Redesigning a minibinder for a bacterial RNA 2',3'-cyclic phosphodiesterase

The binder covers a broad, mostly basic surface of the target, where lysines and arginines surround patches of exposed aromatic and aliphatic side chains. The target is the RNA 2',3'-cyclic phosphodiesterase from Bacillaceae, and the binder is a 63-residue minibinder. Every structure and every outcome below came from a structure prediction model; no assay measured any of it.

Target sequence: MTKDPHYFIGLSIPKDIQDFLFSWRKRSEEVLPFKTWIGNGDYHITLSFLGSTSQQQKDALIEDLMKTADTHSGFDLQLSFLQGFGKPESPRVLWLGVEDSSPLADLQADIASGCQHLGFRLDQRSYRSHITIAKQWRGEAVFPSEIYGNNSIVPKDRLFFHVSHFHLFQIHLDRKPRYEPIHTFELLRRSGM

Starting design: MRLTKEEALDLLFDYALDRRANYAGGPDENFRFTEEEIERFAAELQGLFDIPVDDIADYFRRR

In the starting design, the binder's first helix lay along target residues Lys35, Thr36, Lys135 and Gln136, with Tyr15 reaching His6 and Phe49. The loop after that helix crossed Phe85, Arg125 and Arg128. The second helix sat near Arg121 and Arg125.

Trial 1 combined three swaps in the starting design: L3F in the N-terminal loop, and D10E and N22Q in the first helix. Together they were predicted to be tolerated, and the working design stayed as it was. Phe3 gained packing on the target's Leu173 and Asp174 side only at Asp174. Glu10 still packed on Lys35 but moved its salt bridge from there to Arg138. Gln22 kept the backbone pairing with Arg128 and added contacts to Phe49. Probably the conserved charge and polarity left little to gain or lose.

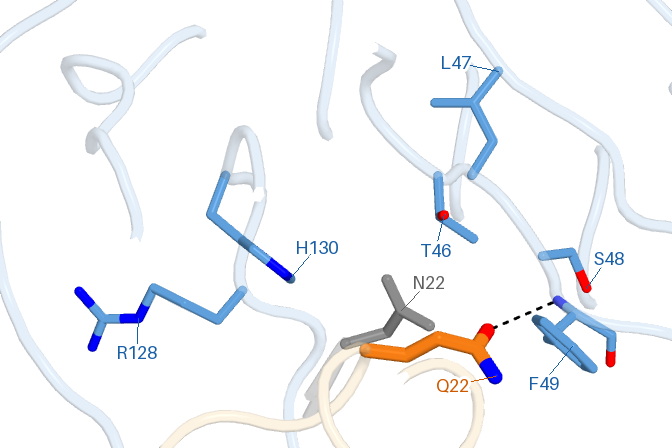
Close-up of N22Q beside target residues Thr46, Phe49 and Arg128, with the old side chain gray, the new one orange and the target blue. Throughout, dashed lines are the polar contacts of just the one model drawn; the text follows the consensus of the predictions, so the two can differ.

Trial 2 paired Y15F, in the middle of the first helix, with R32W in the following loop. The pair was predicted to be strongly damaging and was dropped. Binder Tyr15 had hydrogen-bonded to the target's His6 and packed on His6, Phe49, Ile171 and Leu173. Phe15 kept only the last two contacts. Trp32 did gain packing on Arg92. Losing the tyrosine hydroxyl, and with it a polar partner for His6, may explain much of the drop, though the trial did not separate the swaps.

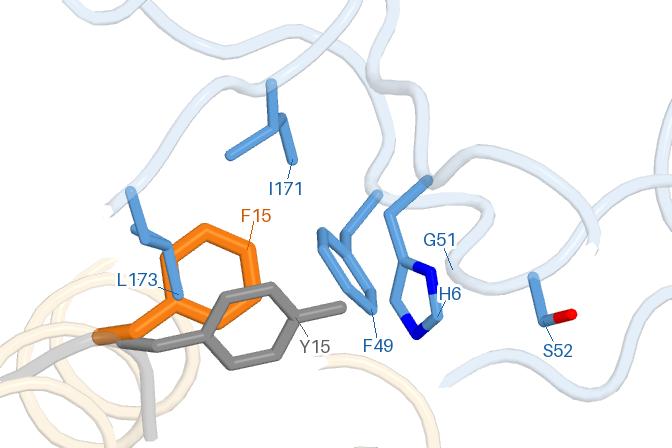
Close-up of Y15F near target residues His6, Phe49, Ile171 and Leu173.

Trial 3 tested D10E again, now with R63Q at the binder's C-terminus. The predicted effect was neutral, so the working design did not change. Glu10 held both the packing and the salt bridge that Asp10 had made with target Lys35. Gln63 lost the side chain's hydrogen bond to Gln136 but kept the backbone hydrogen bond to Arg92. The likely reading is that an acid of either length serves at position 10.

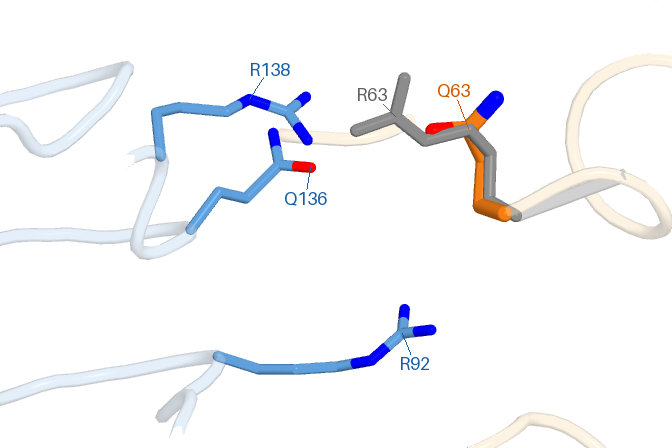
Close-up of R63Q near target residues Arg92, Gln136 and Arg138.

Trial 4 put A21V, late in the first helix, together with E29P in the loop and R63Q. The set was tolerated in the model, with no clear change in predicted binding, and was not carried forward. Ala21 had touched only Phe85 of the target; Val21 also packed on Val93 and His130, and its backbone hydrogen-bonded to Arg128. Pro29 stayed as peripheral as Glu29 had been. The contacts do not show why the larger hydrophobic surface brought no net gain here.

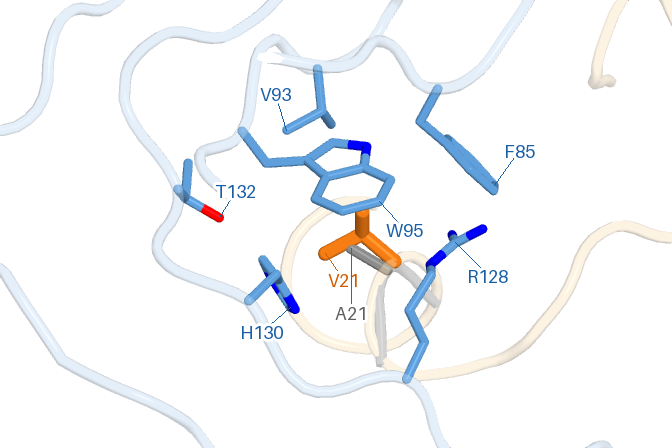
Close-up of A21V among target residues Phe85, Val93, Arg128 and His130.

Trial 5 changed two loop residues, Y23H and G26A, and one in the second helix, E44K. The modelled interaction got weaker, and the working design was kept. Tyr23 had packed on Asp123, Arg125 and Tyr127 of the target; His23 lost Tyr127, although its side chain gained a hydrogen bond to the backbone of Arg125. Ala26 had no steady contact. Lys44 gave up Glu44's packing on His6 and Ser52 for new contacts around Phe49 and Arg121. The smaller ring at position 23 is one plausible cause among three swaps.

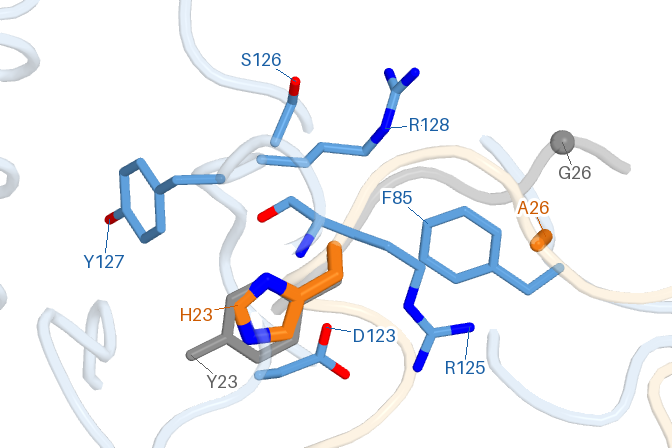
Close-up of Y23H and G26A near target residues Phe85, Asp123, Arg125 and Tyr127.

Trial 6 joined two first-helix swaps, D14E and A21V. They were predicted to be advantageous, and both were carried into the working design. Asp14 had hydrogen-bonded to Thr36 and Gln136 of the target and packed on Lys135. Glu14 kept all of that, packed on Gln136 as well, and formed a salt bridge with Lys135. Val21 again spread over Phe85, Val93 and His130. The added charge pairing probably helped, but the gain belongs to the pair, since neither swap was tried alone.

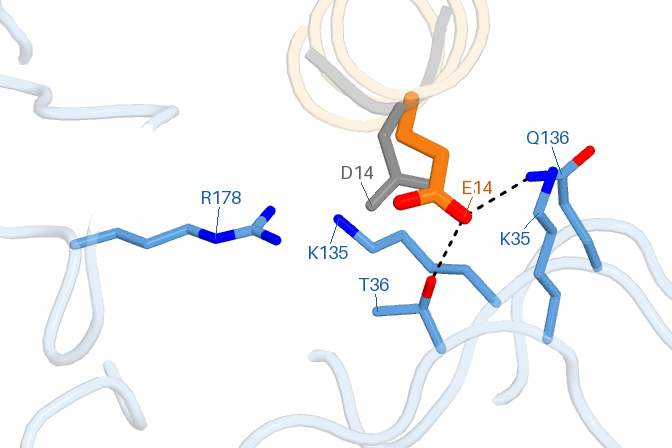
Close-up of D14E near target residues Thr36, Lys135 and Gln136.

Trial 7 took the updated working design and made L11F and E14N, both in the first helix. The predicted effect was negative, so neither was kept. Phe11 gained packing on Leu173 and Arg178 of the target. Asn14 still hydrogen-bonded to Thr36 and Gln136, but the salt bridge with Lys135 was gone. Replacing an acid with a neutral side chain beside a lysine likely cost more than the extra ring returned.

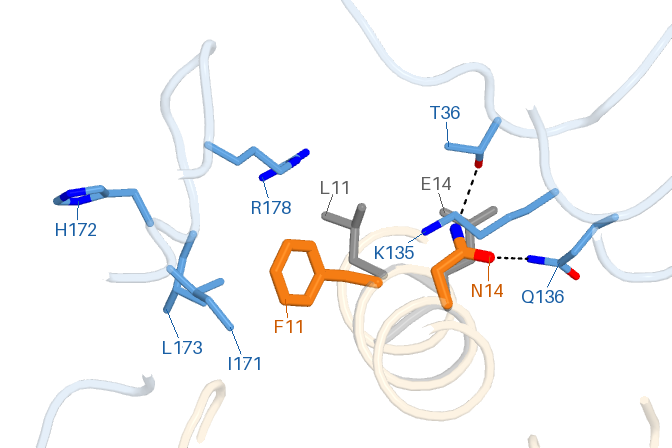
Close-up of E14N and L11F near target residues Thr36, Lys135, Gln136, Leu173 and Arg178.

Trial 8 introduced two tryptophans, E14W in the first helix and F31W in the loop. The model called this pair strongly damaging, and the working design stood. Trp14 packed on Arg92, Lys135 and Gln136 of the target and hydrogen-bonded to Gln136, but it lost Thr36 and the salt bridge with Lys135. Trp31 packed on Phe85 just as Phe31 had. The loss of negative charge at position 14 is the likelier problem, though not an isolated one.

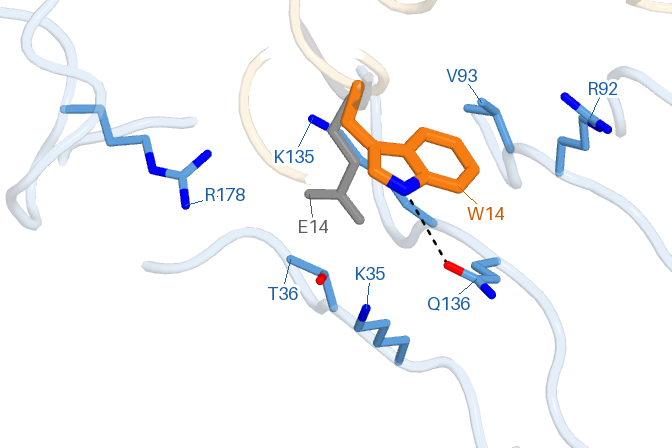
Close-up of E14W near target residues Thr36, Arg92, Lys135 and Gln136.

Trial 9 altered three first-helix positions: E14K, D18S and V21K. Predicted binding fell sharply, and the set was rejected. In the working design, Glu14 and Asp18 both formed salt bridges with target Lys135, while Val21 sat on Phe85, Val93 and His130. The model could not settle on a placement for the variant, so there are no new contacts to interpret. Removing two negative charges and adding two positive ones probably worked against this basic surface.

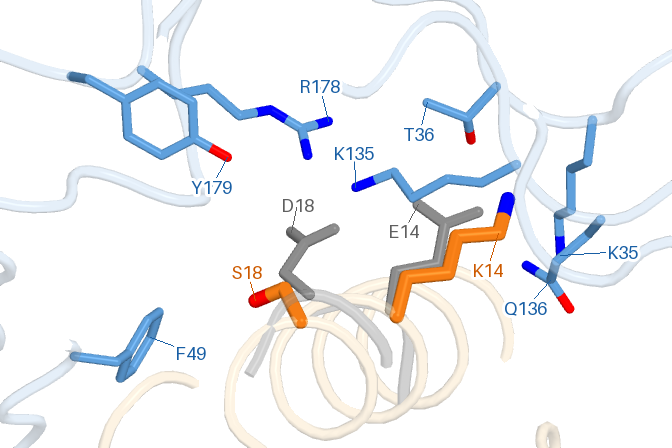
Close-up of E14K and D18S, laid onto the earlier design's pose, near target residues Lys35, Thr36, Lys135 and Gln136.

Trial 10 changed two neighboring loop residues, P27S and D28L, and Q46A in the second helix. The modelled interaction got stronger, and all three swaps joined the working design. Pro27 had made no steady contact; Ser27's side chain hydrogen-bonded to the backbone of the target's Gly84. Asp28 gave up packing on Phe85 and a salt bridge with Arg128, while Leu28 packed on Pro88 and paired backbone to backbone with Gly86. Position 46 touched nothing before or after. The new loop contacts may outweigh the lost salt bridge, but the three swaps were not separated.

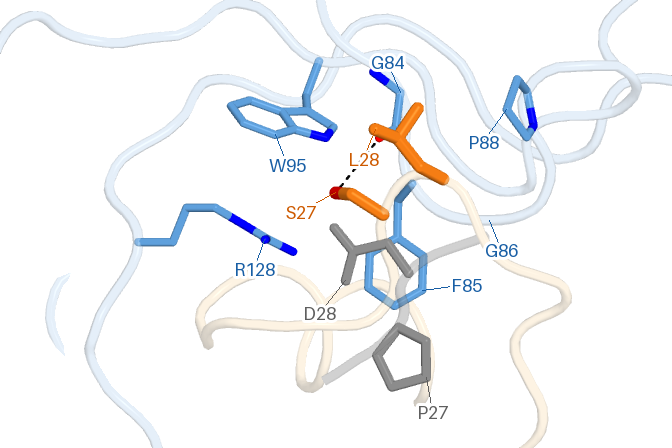
Close-up of D28L and P27S, with the old binder laid onto the new pose, near target residues Gly84, Gly86, Pro88 and Arg128.

Trial 11 enlarged one hydrophobic residue and trimmed another, with V21F in the first helix and F49A in the C-terminal loop. This was predicted to be strongly damaging, and the working design was retained. Phe21 kept every target contact of Val21, including Trp95, and added packing on Arg128. Ala49 lost the packing of Phe49 on Leu173. The lost hydrophobic contact fits the result, but a phenylalanine too bulky for position 21 cannot be excluded.

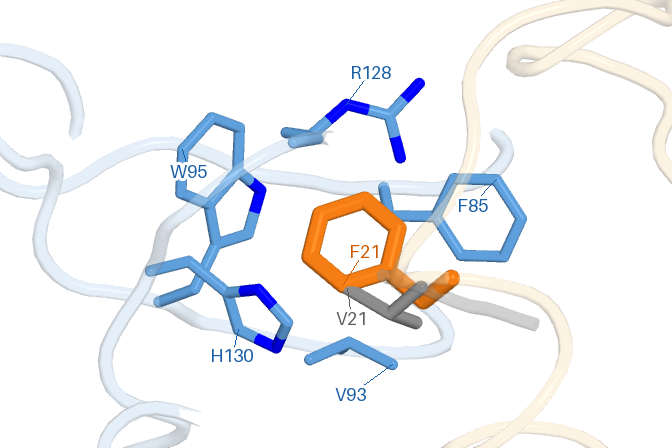
Close-up of V21F among target residues Phe85, Val93, Trp95, Arg128 and His130.

Trial 12 made Y23E in the loop and R63S at the C-terminus. The predicted effect was strongly negative, and neither swap was kept. Tyr23 had packed on Asp123 and Arg125 of the target, with a backbone hydrogen bond to Arg128; Glu23 packed only on Asp123. Ser63 kept the backbone hydrogen bond to Arg92 but lost the side chain's bond to Gln136. An acid left facing an aspartate is the probable weak point.

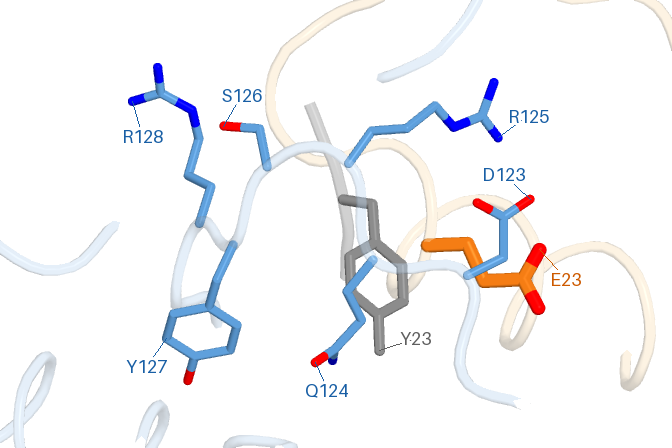
Close-up of Y23E near target residues Asp123, Arg125 and Arg128.

Trial 13 tried D10E with Y15E, both in the first helix. Predicted binding weakened, and the working design was unchanged. Glu10 kept its packing on Lys35 and hydrogen bond to Gln136 but not the salt bridge with Lys35. Glu15 abandoned His6 and Phe49 of the target, held Leu173, and turned to Tyr179. Since D10E had been tolerated in the starting design, suspicion falls on Y15E, which put a charge where an aromatic ring had packed.

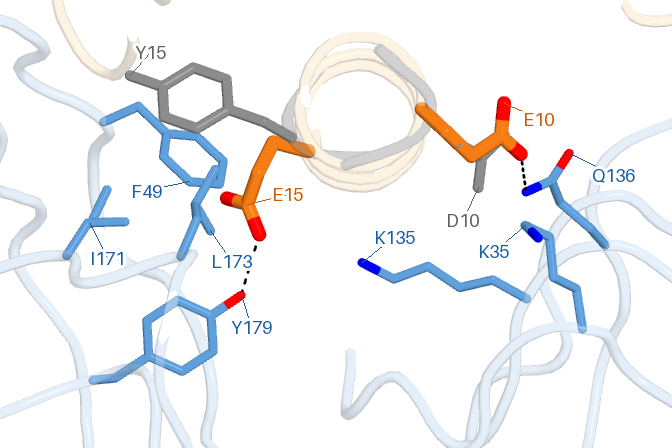
Close-up of Y15E and D10E near target residues Lys35, Phe49, Gln136, Leu173 and Tyr179.

Trial 14 placed two swaps in the loop, A24P and F31G. The model judged them damaging, and they were set aside. Ala24 had paired backbone to backbone with the target's Ser126; Pro24 lost that and packed on Arg128 instead. Gly31 kept the backbone hydrogen bond to Arg92 but, having no side chain, gave up Phe31's packing on Phe85. That missing ring probably contributed, alongside the lost pairing at position 24.

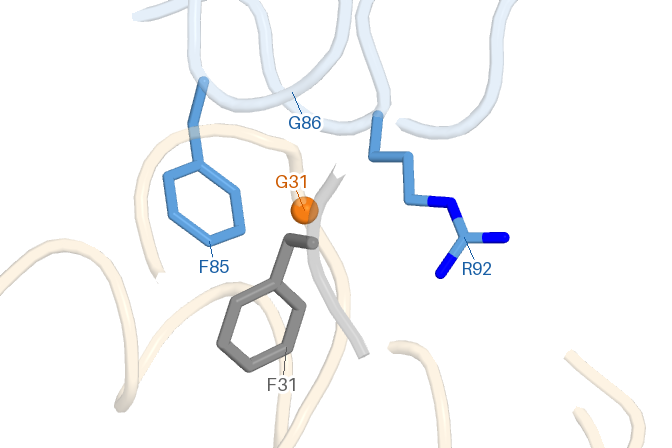
Close-up of F31G near target residues Phe85 and Arg92.

Trial 15 repeated D10E and Y15E and added R63Q. The outcome was again predicted to be damaging, and the working design remained. Glu10 now formed a salt bridge with Arg138 of the target, yet Glu15 made the same exchange as before, losing His6 and Phe49 for Tyr179. Gln63 kept only its backbone bond to Arg92. A charged residue in place of Tyr15 remains the likeliest cause.

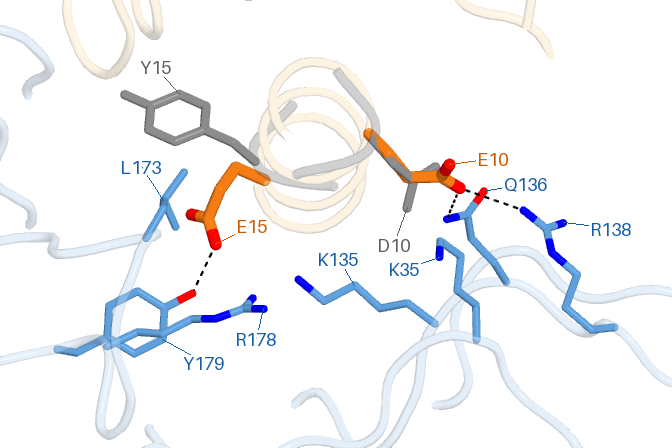
Close-up of Y15E and D10E near target residues Lys35, Gln136, Arg138, Leu173 and Tyr179.

Trial 16 combined F13Y and N22Q in the first helix with A24P in the loop. Together they were predicted to be damaging and were not adopted. Tyr13 gained a hydrogen bond to the target's Arg92 and packing on Gln136. Gln22 matched Asn22's contacts with Thr46 and Arg128. Pro24 once more lost the backbone pairing with Ser126, which proline, with its restricted backbone, is poorly suited to replace; that is the likeliest cost.

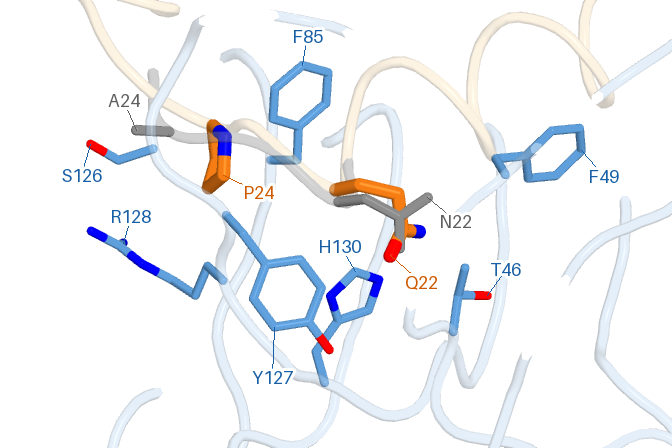
Close-up of N22Q and A24P near target residues Thr46, Phe85, Ser126 and Arg128.

The best design overall was therefore the working design from trial 10, which carried D14E, A21V, P27S, D28L and Q46A and was predicted to bind better than the starting design.

Final design: MRLTKEEALDLLFEYALDRRVNYAGGSLENFRFTEEEIERFAAELAGLFDIPVDDIADYFRRR

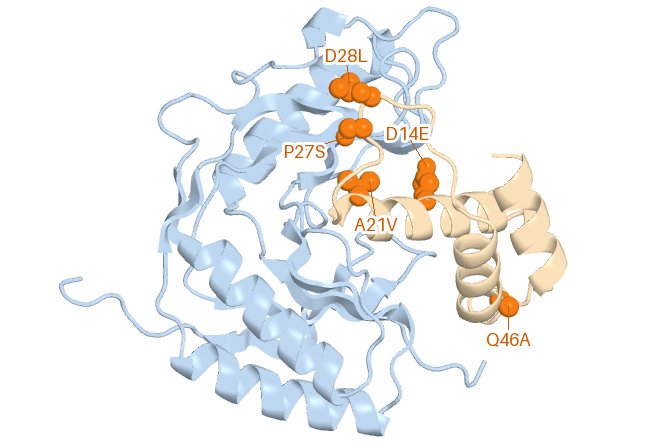
The whole final complex, with the target pale blue, the binder pale orange, and the side chains that differ from the start shown as orange spheres.

What this target wants from a binder, as far as the predictions go, is negative charge at its lysines and well-fitted hydrophobic contacts around them. They favor an acid at position 14 facing Lys135, with glutamate in the best design; asparagine, tryptophan and lysine all appeared in weaker variants, though always beside other swaps. Position 10, facing Lys35, accepted aspartate or glutamate. Position 15 favors tyrosine, which combines a ring for Phe49 and Leu173 with a polar group for His6; both phenylalanine and glutamate accompanied losses.

At position 21 the predictions favor a mid-sized aliphatic residue such as valine against Phe85, Val93 and Trp95. Lysine and phenylalanine fared badly there, but in mixed trials. In the loop, they favor tyrosine at 23, serine at 27 and leucine at 28, and a phenylalanine at 31 that packs on Phe85. Proline at 24 is best avoided, since both trials containing it lost the pairing with Ser126 and weakened. Position 63 is more forgiving: glutamine was tolerated there twice, and its backbone contact with Arg92 survived every swap.